Reading a minibinder interface on TBH_C2607

The target is TBH_C2607, a UPF0235 protein from Thiolapillus brandeum, or possibly one domain of it. The binding site spans strands, neighboring loops and the start of a helix.

Target sequence: MSSSWYRTDGEDLLLFIRVQPRSSKDGFAEVMENVRKLRIKAAPVDGKANNHLIRYLSKRLGIPKSRIQVETGHTSRNKRIRLKGLHKLPDDLD

The starting design, an 86-residue minibinder: SNNVLSRADRREIREILDELLPVVEEMEEEESEELIDALDDQADVYLQQIYQILKAVGDPEALDELFEIAEDYPEVMVWLELFFGV

Modelled complex:
């Protein structure tokens, strides 16, 4: 595939995400330059913004938070995220 | 504890945050995805400038001091948290 914001790695998926704060709702947006935008609510509830990102992904993808690992991008809004043991995204993200 | 950011560093960080704030505010008002993406890129330039200051200091306590300064900029706080992985 010529433009892919995710790929398989063994039994896992790797996501290439650009996190974009907004005051509205969380949600995946369009793909740009092989990175998919992910809007994160600007005022996080019950924790720091990184924890909110992990919680959103856990709920959206149906996997436990312990299976979500931010591998790179700790000083960047472009992040590589590993989804352990998930081999397919929901159809509306594919 | 002792400040690891100099007076000059703190002033420079505040100047950058002063410039970043209107970018963040404009993004909240903007409806065009193309313009939102341009503002997002501009915000990233400012975040990278702050990172370069912290990197030059080279002390992990500088990050705590950044967030103390950022208490005066609550609209920007989430941007800093996401950028630094906090």
């Amino acid at each position: 595939m010529s433009s892919s914001w995710y790929r398989t790695d063994g039994e896992d998926l790797l996501l290439f995400i650009r996190v974009q704060p907004r005051s509205s709702k969380d949600g995946f947006a369009e793909v740009m330059e092989n990175v998919r935008k992910l809007r994160i609510k600007a005022a996080p509830v019950d924790g720091k913004a990184n924890n909110h990102l992990i919680r959103y992904l856990s709920k959206r993808l149906g996997i436990p938070k312990s299976r979500i690992q931010v591998e790179t991008g700790h000083t960047s809004r472009n992040k590589r995220i590993r989804l352990k043991g998930l081999h397919k995204l929901p159809d509306d993200l594919d | 504890s002792n400040n690891v950011l100099s007076r000059a560093d703190r002033r420079e960080i505040r100047e950058i945050l002063d410039e970043l704030l209107p970018v963040v505010e404009e993004m909240e008002e903007e409806e065009s995805e193309e313009l939102i993406d341009a503002l997002d890129d501009q915000a990233d330039v400012y975040l990278q400038q702050i990172y370069q200051i912290l990197k030059a200091v080279g002390d992990p306590e500088a990050l705590d001091e950044l967030f103390e300064i950022a208490e005066d900029y609550p609209e920007v706080m989430v941007w800093l948290e996401l950028f630094f992985g906090v």

Each step adds mutations to the running best and is compared with it. All structures and binding effects here are computed, and only experiments could confirm them.

Suppose you are deciding whether to order the Y51D, V76L, G85N variant. Is it predicted to bind better or worse than the starting design? Better. In the binder's final loop, Gly85 only brushes target Asn50, whereas Asn85 hydrogen-bonds to target Lys79 and the backbone of His74. On helix 2, Asp51 keeps the tyrosine's contact with target Thr75 and adds a hydrogen bond. Position 76 stays off the target. The new polar bonds plausibly outweigh a backbone bond lost at binder Val86, though no mutation is tested alone. All three are carried forward.

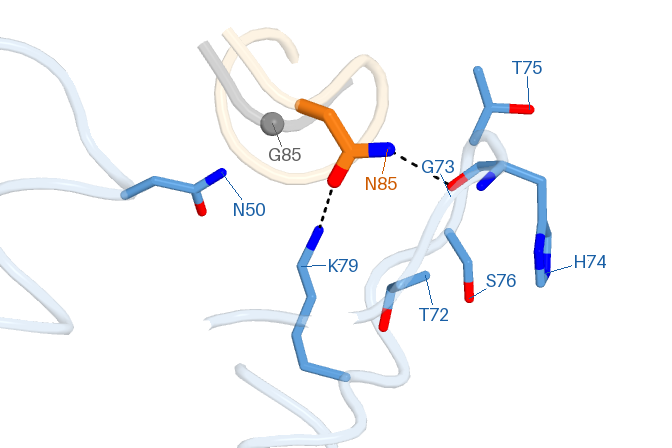
G85N beside target Asn50, His74 and Lys79, with the old side chain gray, the new one orange and target residues blue. Each close-up shows one of several predicted models, with close polar atoms joined by dashes; the description keeps to bonds found in a majority of the models.

Is the W79L, F84R variant a poorer predicted binder than the running best? Yes, much poorer. On binder helix 4, Trp79 lies against target Pro21 and Arg77, but the smaller leucine reaches only Pro21. Arg84 gives up the phenylalanine's contact with target Thr75, and the binder shifts position. Broad aromatic faces may suit these spots better.

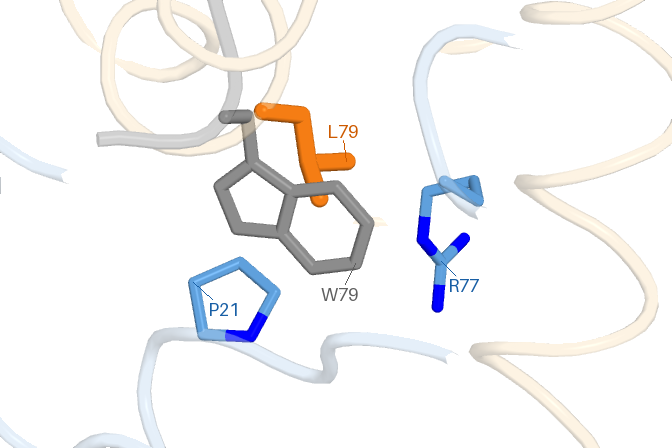
W79L with target Pro21 and Arg77.

Is the computed effect of D44Q, V78M and L82Y on affinity positive, negative or null? Strongly negative. Binder Asp44 normally forms salt bridges with target Arg18 and Arg77, Val78 rests on target Pro21 and Ala42, and Leu82 nestles among target Val19, Pro21, Ile40 and Ala49. The variant cannot be placed reliably, so its contacts are unknown. Crowding of that hydrophobic patch by larger side chains is one possible cause.

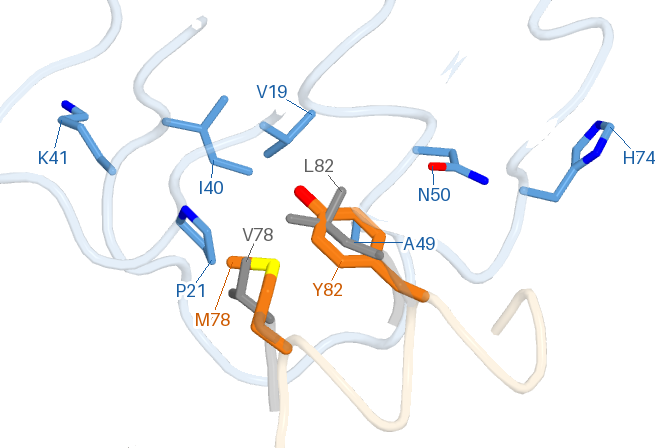
L82Y and V78M with target Val19, Pro21, Ile40 and Ala49.

What do E81Y and L82I do to predicted binding? They weaken it greatly. Binder Glu81 hydrogen-bonds to the backbone of target Ala49, while Tyr81 leans on target Gly47 instead, and binder Val86 leaves target Lys48. Ile82 keeps all of the leucine's partners. The lost bond or isoleucine's different branching could matter, but the contacts do not clearly account for so large a drop.

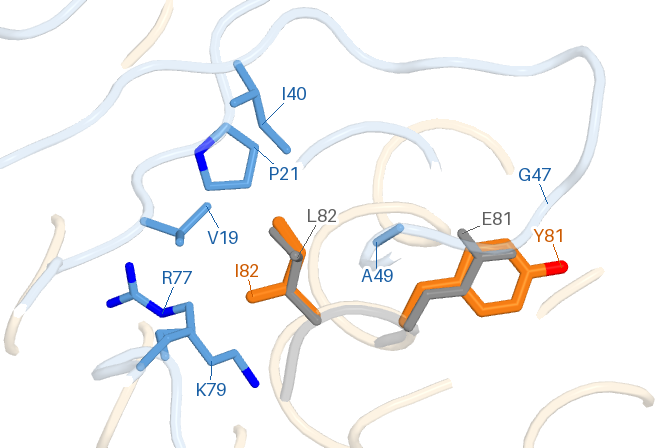
L82I and E81Y with target Val19, Pro21, Ile40, Gly47 and Ala49.

Would an order for the D51K, F84M variant bring a better or worse binder? Far worse, by prediction. Binder Asp51 and Phe84 both meet target Thr75, and with both replaced no trustworthy arrangement emerges. Lysine cannot accept a hydrogen bond as aspartate can, and methionine lacks a flat ring, so the hold on this loop may fail.

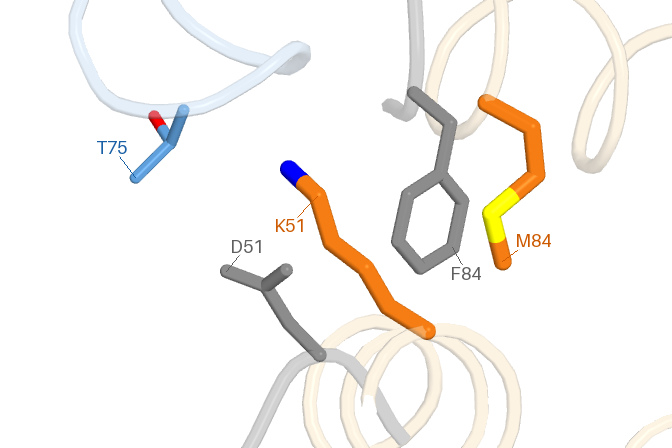
D51K and F84M with target Thr75.

Is the Q42E, Q48E variant expected to be a poorer binder? No, an equivalent one. Both positions lie on binder helix 2, and neither engages the target consistently as glutamine or glutamate. Extra negative charge seems to do little without a partner in reach, and the mutations are not kept.

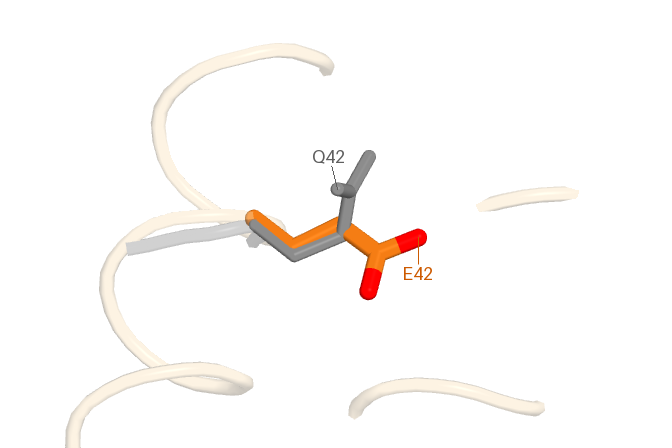
Q42E, with no target residue near enough to be drawn.

Do D44W, L47W and F84S have a positive, negative or null effect on predicted affinity? Negative, by a wide margin. Binder Trp44 lies against target Ser76 and Arg77 in place of the aspartate's salt bridges, and Trp47, like the leucine before it, only skims the target. Ser84 lets go of target Thr75, and binder Asp51 loses its hydrogen bond there too. Added bulk on helix 2 apparently cannot make up for these losses.

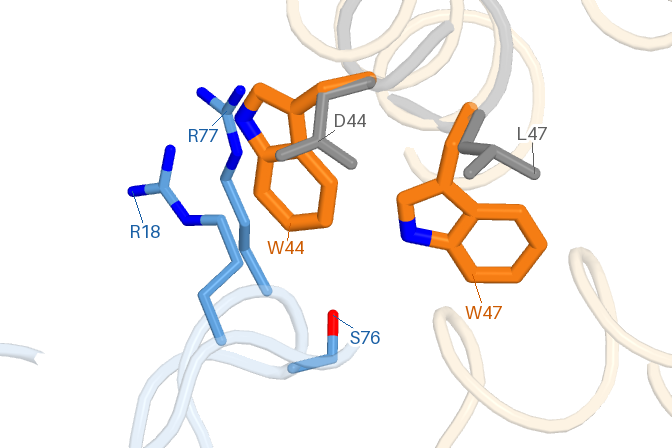
D44W and L47W with target Arg18, Ser76 and Arg77.

What happens to modelled binding with E28M, E30P and I36K? It weakens sharply. At the end of binder helix 1, Met28 touches target Arg22 as the glutamate does. Pro30, in the next loop, loses a faint contact with that arginine, and Lys36 settles against target Gln20, which binder Asp40 leaves. Removing two acids and adding a lysine near an arginine may be unfavorable, and proline could also strain the loop.

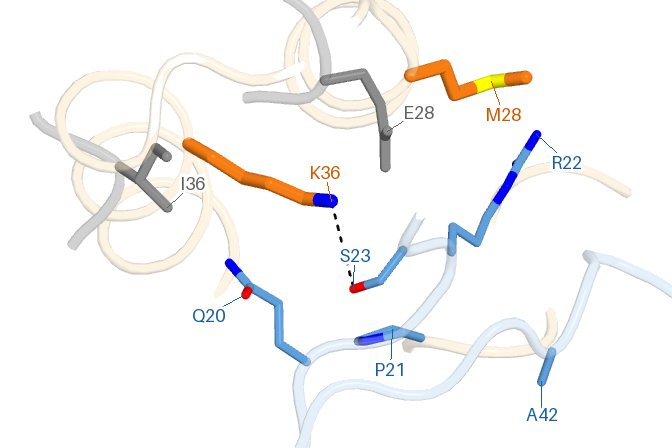
E28M and I36K with target Gln20, Arg22 and Ser23.

If you order the E33D, D40S, K55E variant, should you expect better or worse binding? Worse. On helix 2, binder Asp40 bridges target Arg18 and Arg77. Ser40 hydrogen-bonds to target Gln20 and keeps the backbone bond to Arg77, but has no charge to pair. The shorter Asp33 holds target Arg39 and loses Lys37, while Glu55 drops a slight touch on target Thr75. The missing salt bridges are the likely cost.

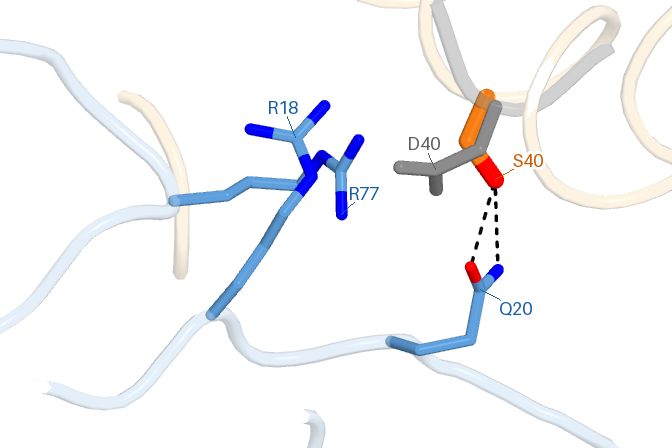
D40S with target Arg18, Gln20 and Arg77.

Do W79Q and F84H make a poorer binder in the prediction? Yes, far poorer. Binder Gln79 still meets target Pro21 and hydrogen-bonds to Arg77, but offers no ring to lie against it. His84 only grazes target Thr75, and binder Glu33 and Asp44 each lose a salt bridge. Polar replacements seem not to supply what the two aromatics do.

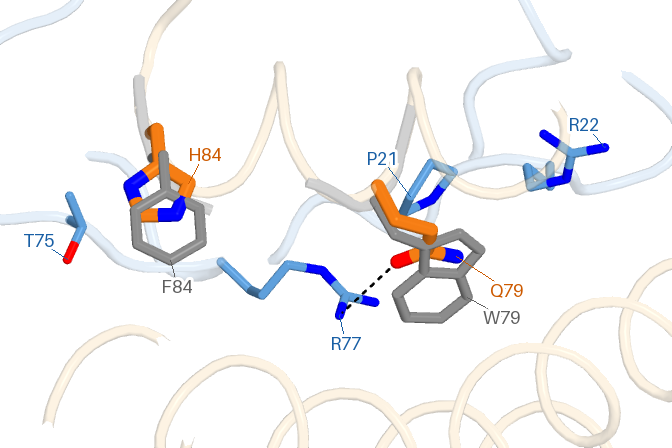
W79Q and F84H with target Pro21, Thr75 and Arg77.

Is the predicted effect of I36L and D40E positive, negative or null? Negative. Binder Leu36 makes fuller contact with target Arg22 than the isoleucine does. Glu40 keeps target Arg77 but trades Arg18 for Arg22 and loses the backbone bond to Arg77. Since the charge is unchanged, aspartate's shorter reach may be what fits, although Leu36 could share the blame.

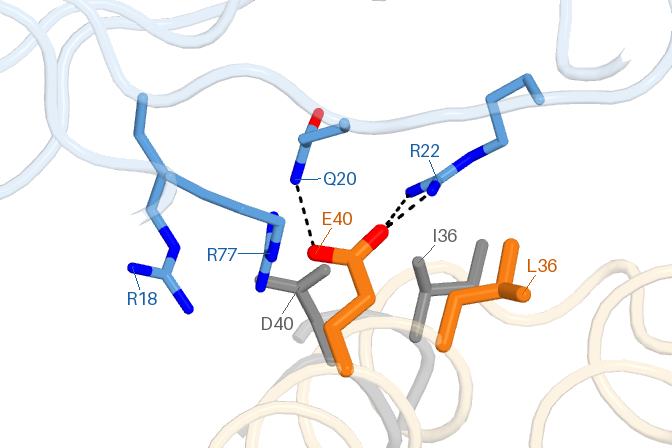
D40E and I36L with target Arg18, Gln20, Arg22 and Arg77.

What do E28F, E33D and F83S do to computed binding? They weaken it severely. Binder Phe28 spreads over target Pro21, Arg22, Ser23 and Ala42, while Asp33 again misses target Lys37. On helix 4, Ser83 keeps the backbone bond to target Ser76 but loses the phenylalanine's cover of Thr75 through Arg77. Binder Asp51 also loses its hydrogen bond, suggesting a loosened loop that the new contacts cannot offset.

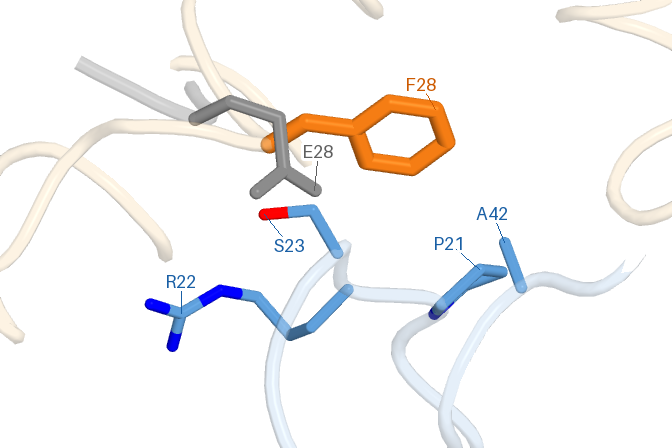
E28F with target Pro21, Arg22, Ser23 and Ala42.

Say you are considering the L82N, N85Y variant. Is it predicted to bind better or worse? Much worse. No dependable complex is found, so only the old contacts can guide us. Binder Asn82 would put a polar amide in the hydrophobic patch around target Val19 and Ile40, and Tyr85 replaces the amide that bonds to target His74 and Lys79. Either could be responsible.

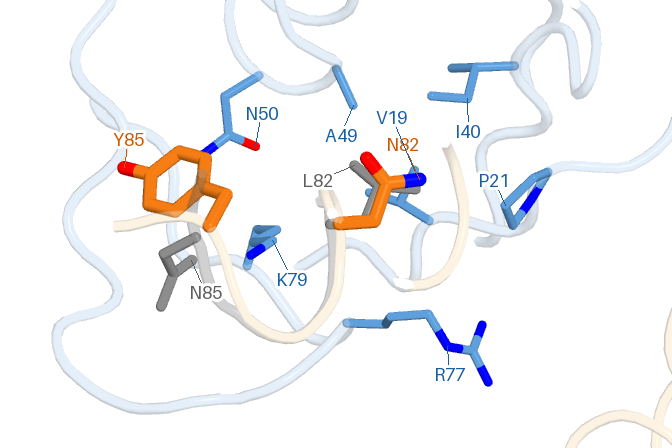
L82N and N85Y, laid onto the earlier design's pose, with target Val19, Ile40, Ala49 and Lys79.

Is the E28V, D44G, F83M variant a poorer binder by prediction? No, it is about equal. Binder Val28 makes backbone hydrogen bonds with target Arg22 and Ser23, and Met83 retains the hold on target Thr75 and Ser76. Gly44 forfeits both salt bridges, while binder Leu47 moves against target Arg77 and Lys55 bonds to Thr75. Asp44 is thus dispensable in this combination, perhaps because the gains compensate. The running best stays.

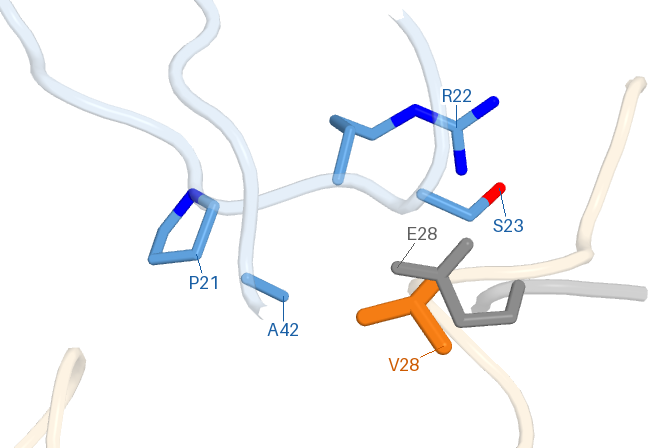
E28V with target Arg22 and Ser23.

Do P22A and E34R change computed affinity positively, negatively or not at all? Positively. Neither binder position, on helix 1 and helix 2 respectively, has a lasting target contact before or after. Elsewhere, binder Glu28 gains a salt bridge with target Arg22, and Leu82 slips off target Arg77. Replacing a helical proline with alanine may steady helix 1, but the contacts do not establish a cause. Both mutations are carried forward.

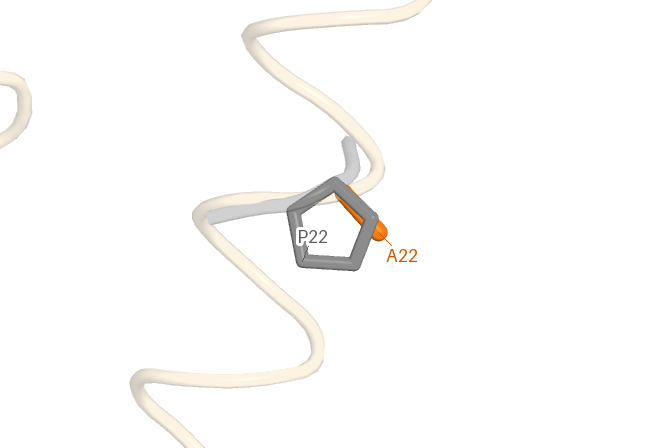
P22A, with no target residue near enough to be drawn.

What do E81K and F83M do to predicted binding? Nothing notable. Binder Lys81 swaps the glutamate's bond to target Ala49 for bonds to the backbone of target Val45 and Gly47. Met83 again keeps target Thr75 and Ser76 while releasing Arg77. Position 81 appears to accept either charge when a backbone partner is available. Neither mutation is kept.

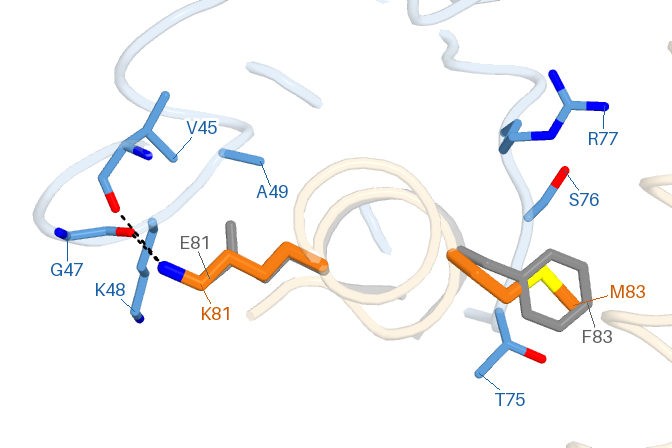
F83M and E81K with target Val45, Gly47, Ala49, Thr75 and Ser76.

Would ordering the D44M, F83L variant get you better or worse predicted binding? Far worse. Binder Met44 rests against target Arg77 without salt bridges, and Leu83 only brushes target His74 through Ser76, losing the backbone bond to Ser76. Because Gly44 and Met83 are tolerated together, the trouble may be bulk at 44, leucine's fit at 83, or both.

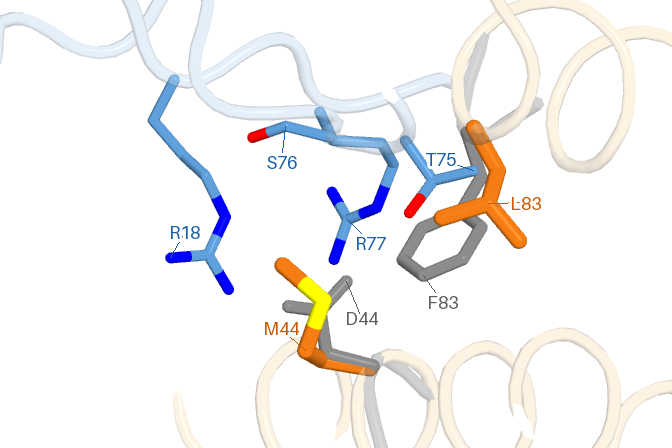
F83L and D44M with target Arg18, Thr75, Ser76 and Arg77.

The best design overall combines Y51D, V76L and G85N with P22A and E34R, and is predicted to bind far better than the start, with a confidently modelled interface: SNNVLSRADRREIREILDELLAVVEEMEEEESERLIDALDDQADVYLQQIDQILKAVGDPEALDELFEIAEDYPELMVWLELFFNV

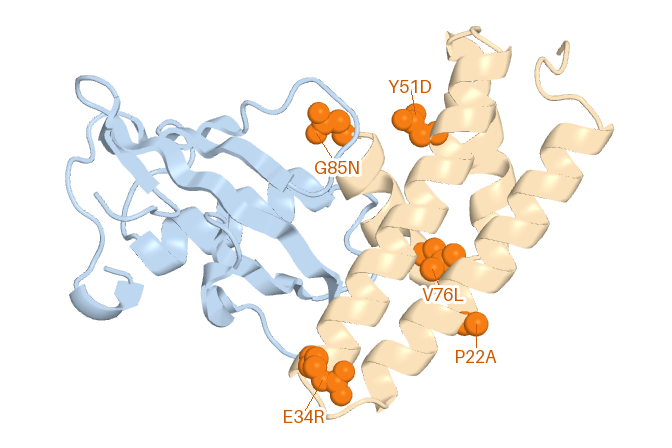
The final complex, with the target pale blue, the binder pale orange and side chains that differ from the start as orange spheres.

So what does this target want? Since mutations always come in groups, each preference is an inference. On binder helix 4, the predictions favor Val78 and Leu82 at the hydrophobic patch, Trp79 across target Pro21 and Arg77, and Phe84 against target Thr75. Position 83 takes phenylalanine or methionine, both of which preserve the backbone bond to target Ser76 and cover its loop, and position 81 takes glutamate or lysine bonded to target backbone.

Around that core, the predictions favor acids placed to meet the target's basic residues: binder Asp40 at Arg18 and Arg77, supported by Asp41 and the more negotiable Asp44, Glu33 at Arg39, Asp37 at Lys37, and Glu28 at Arg22. They also favor small hydrogen-bonding side chains, binder Asp51 for target Thr75 and Asn85 for target Lys79, with Ala22 and Arg34 away from the interface. They argue against replacing Trp79, Leu82 or Phe84, putting large neutral side chains at 28 or 44, using serine or leucine at 83, and changing the length or charge of Asp40.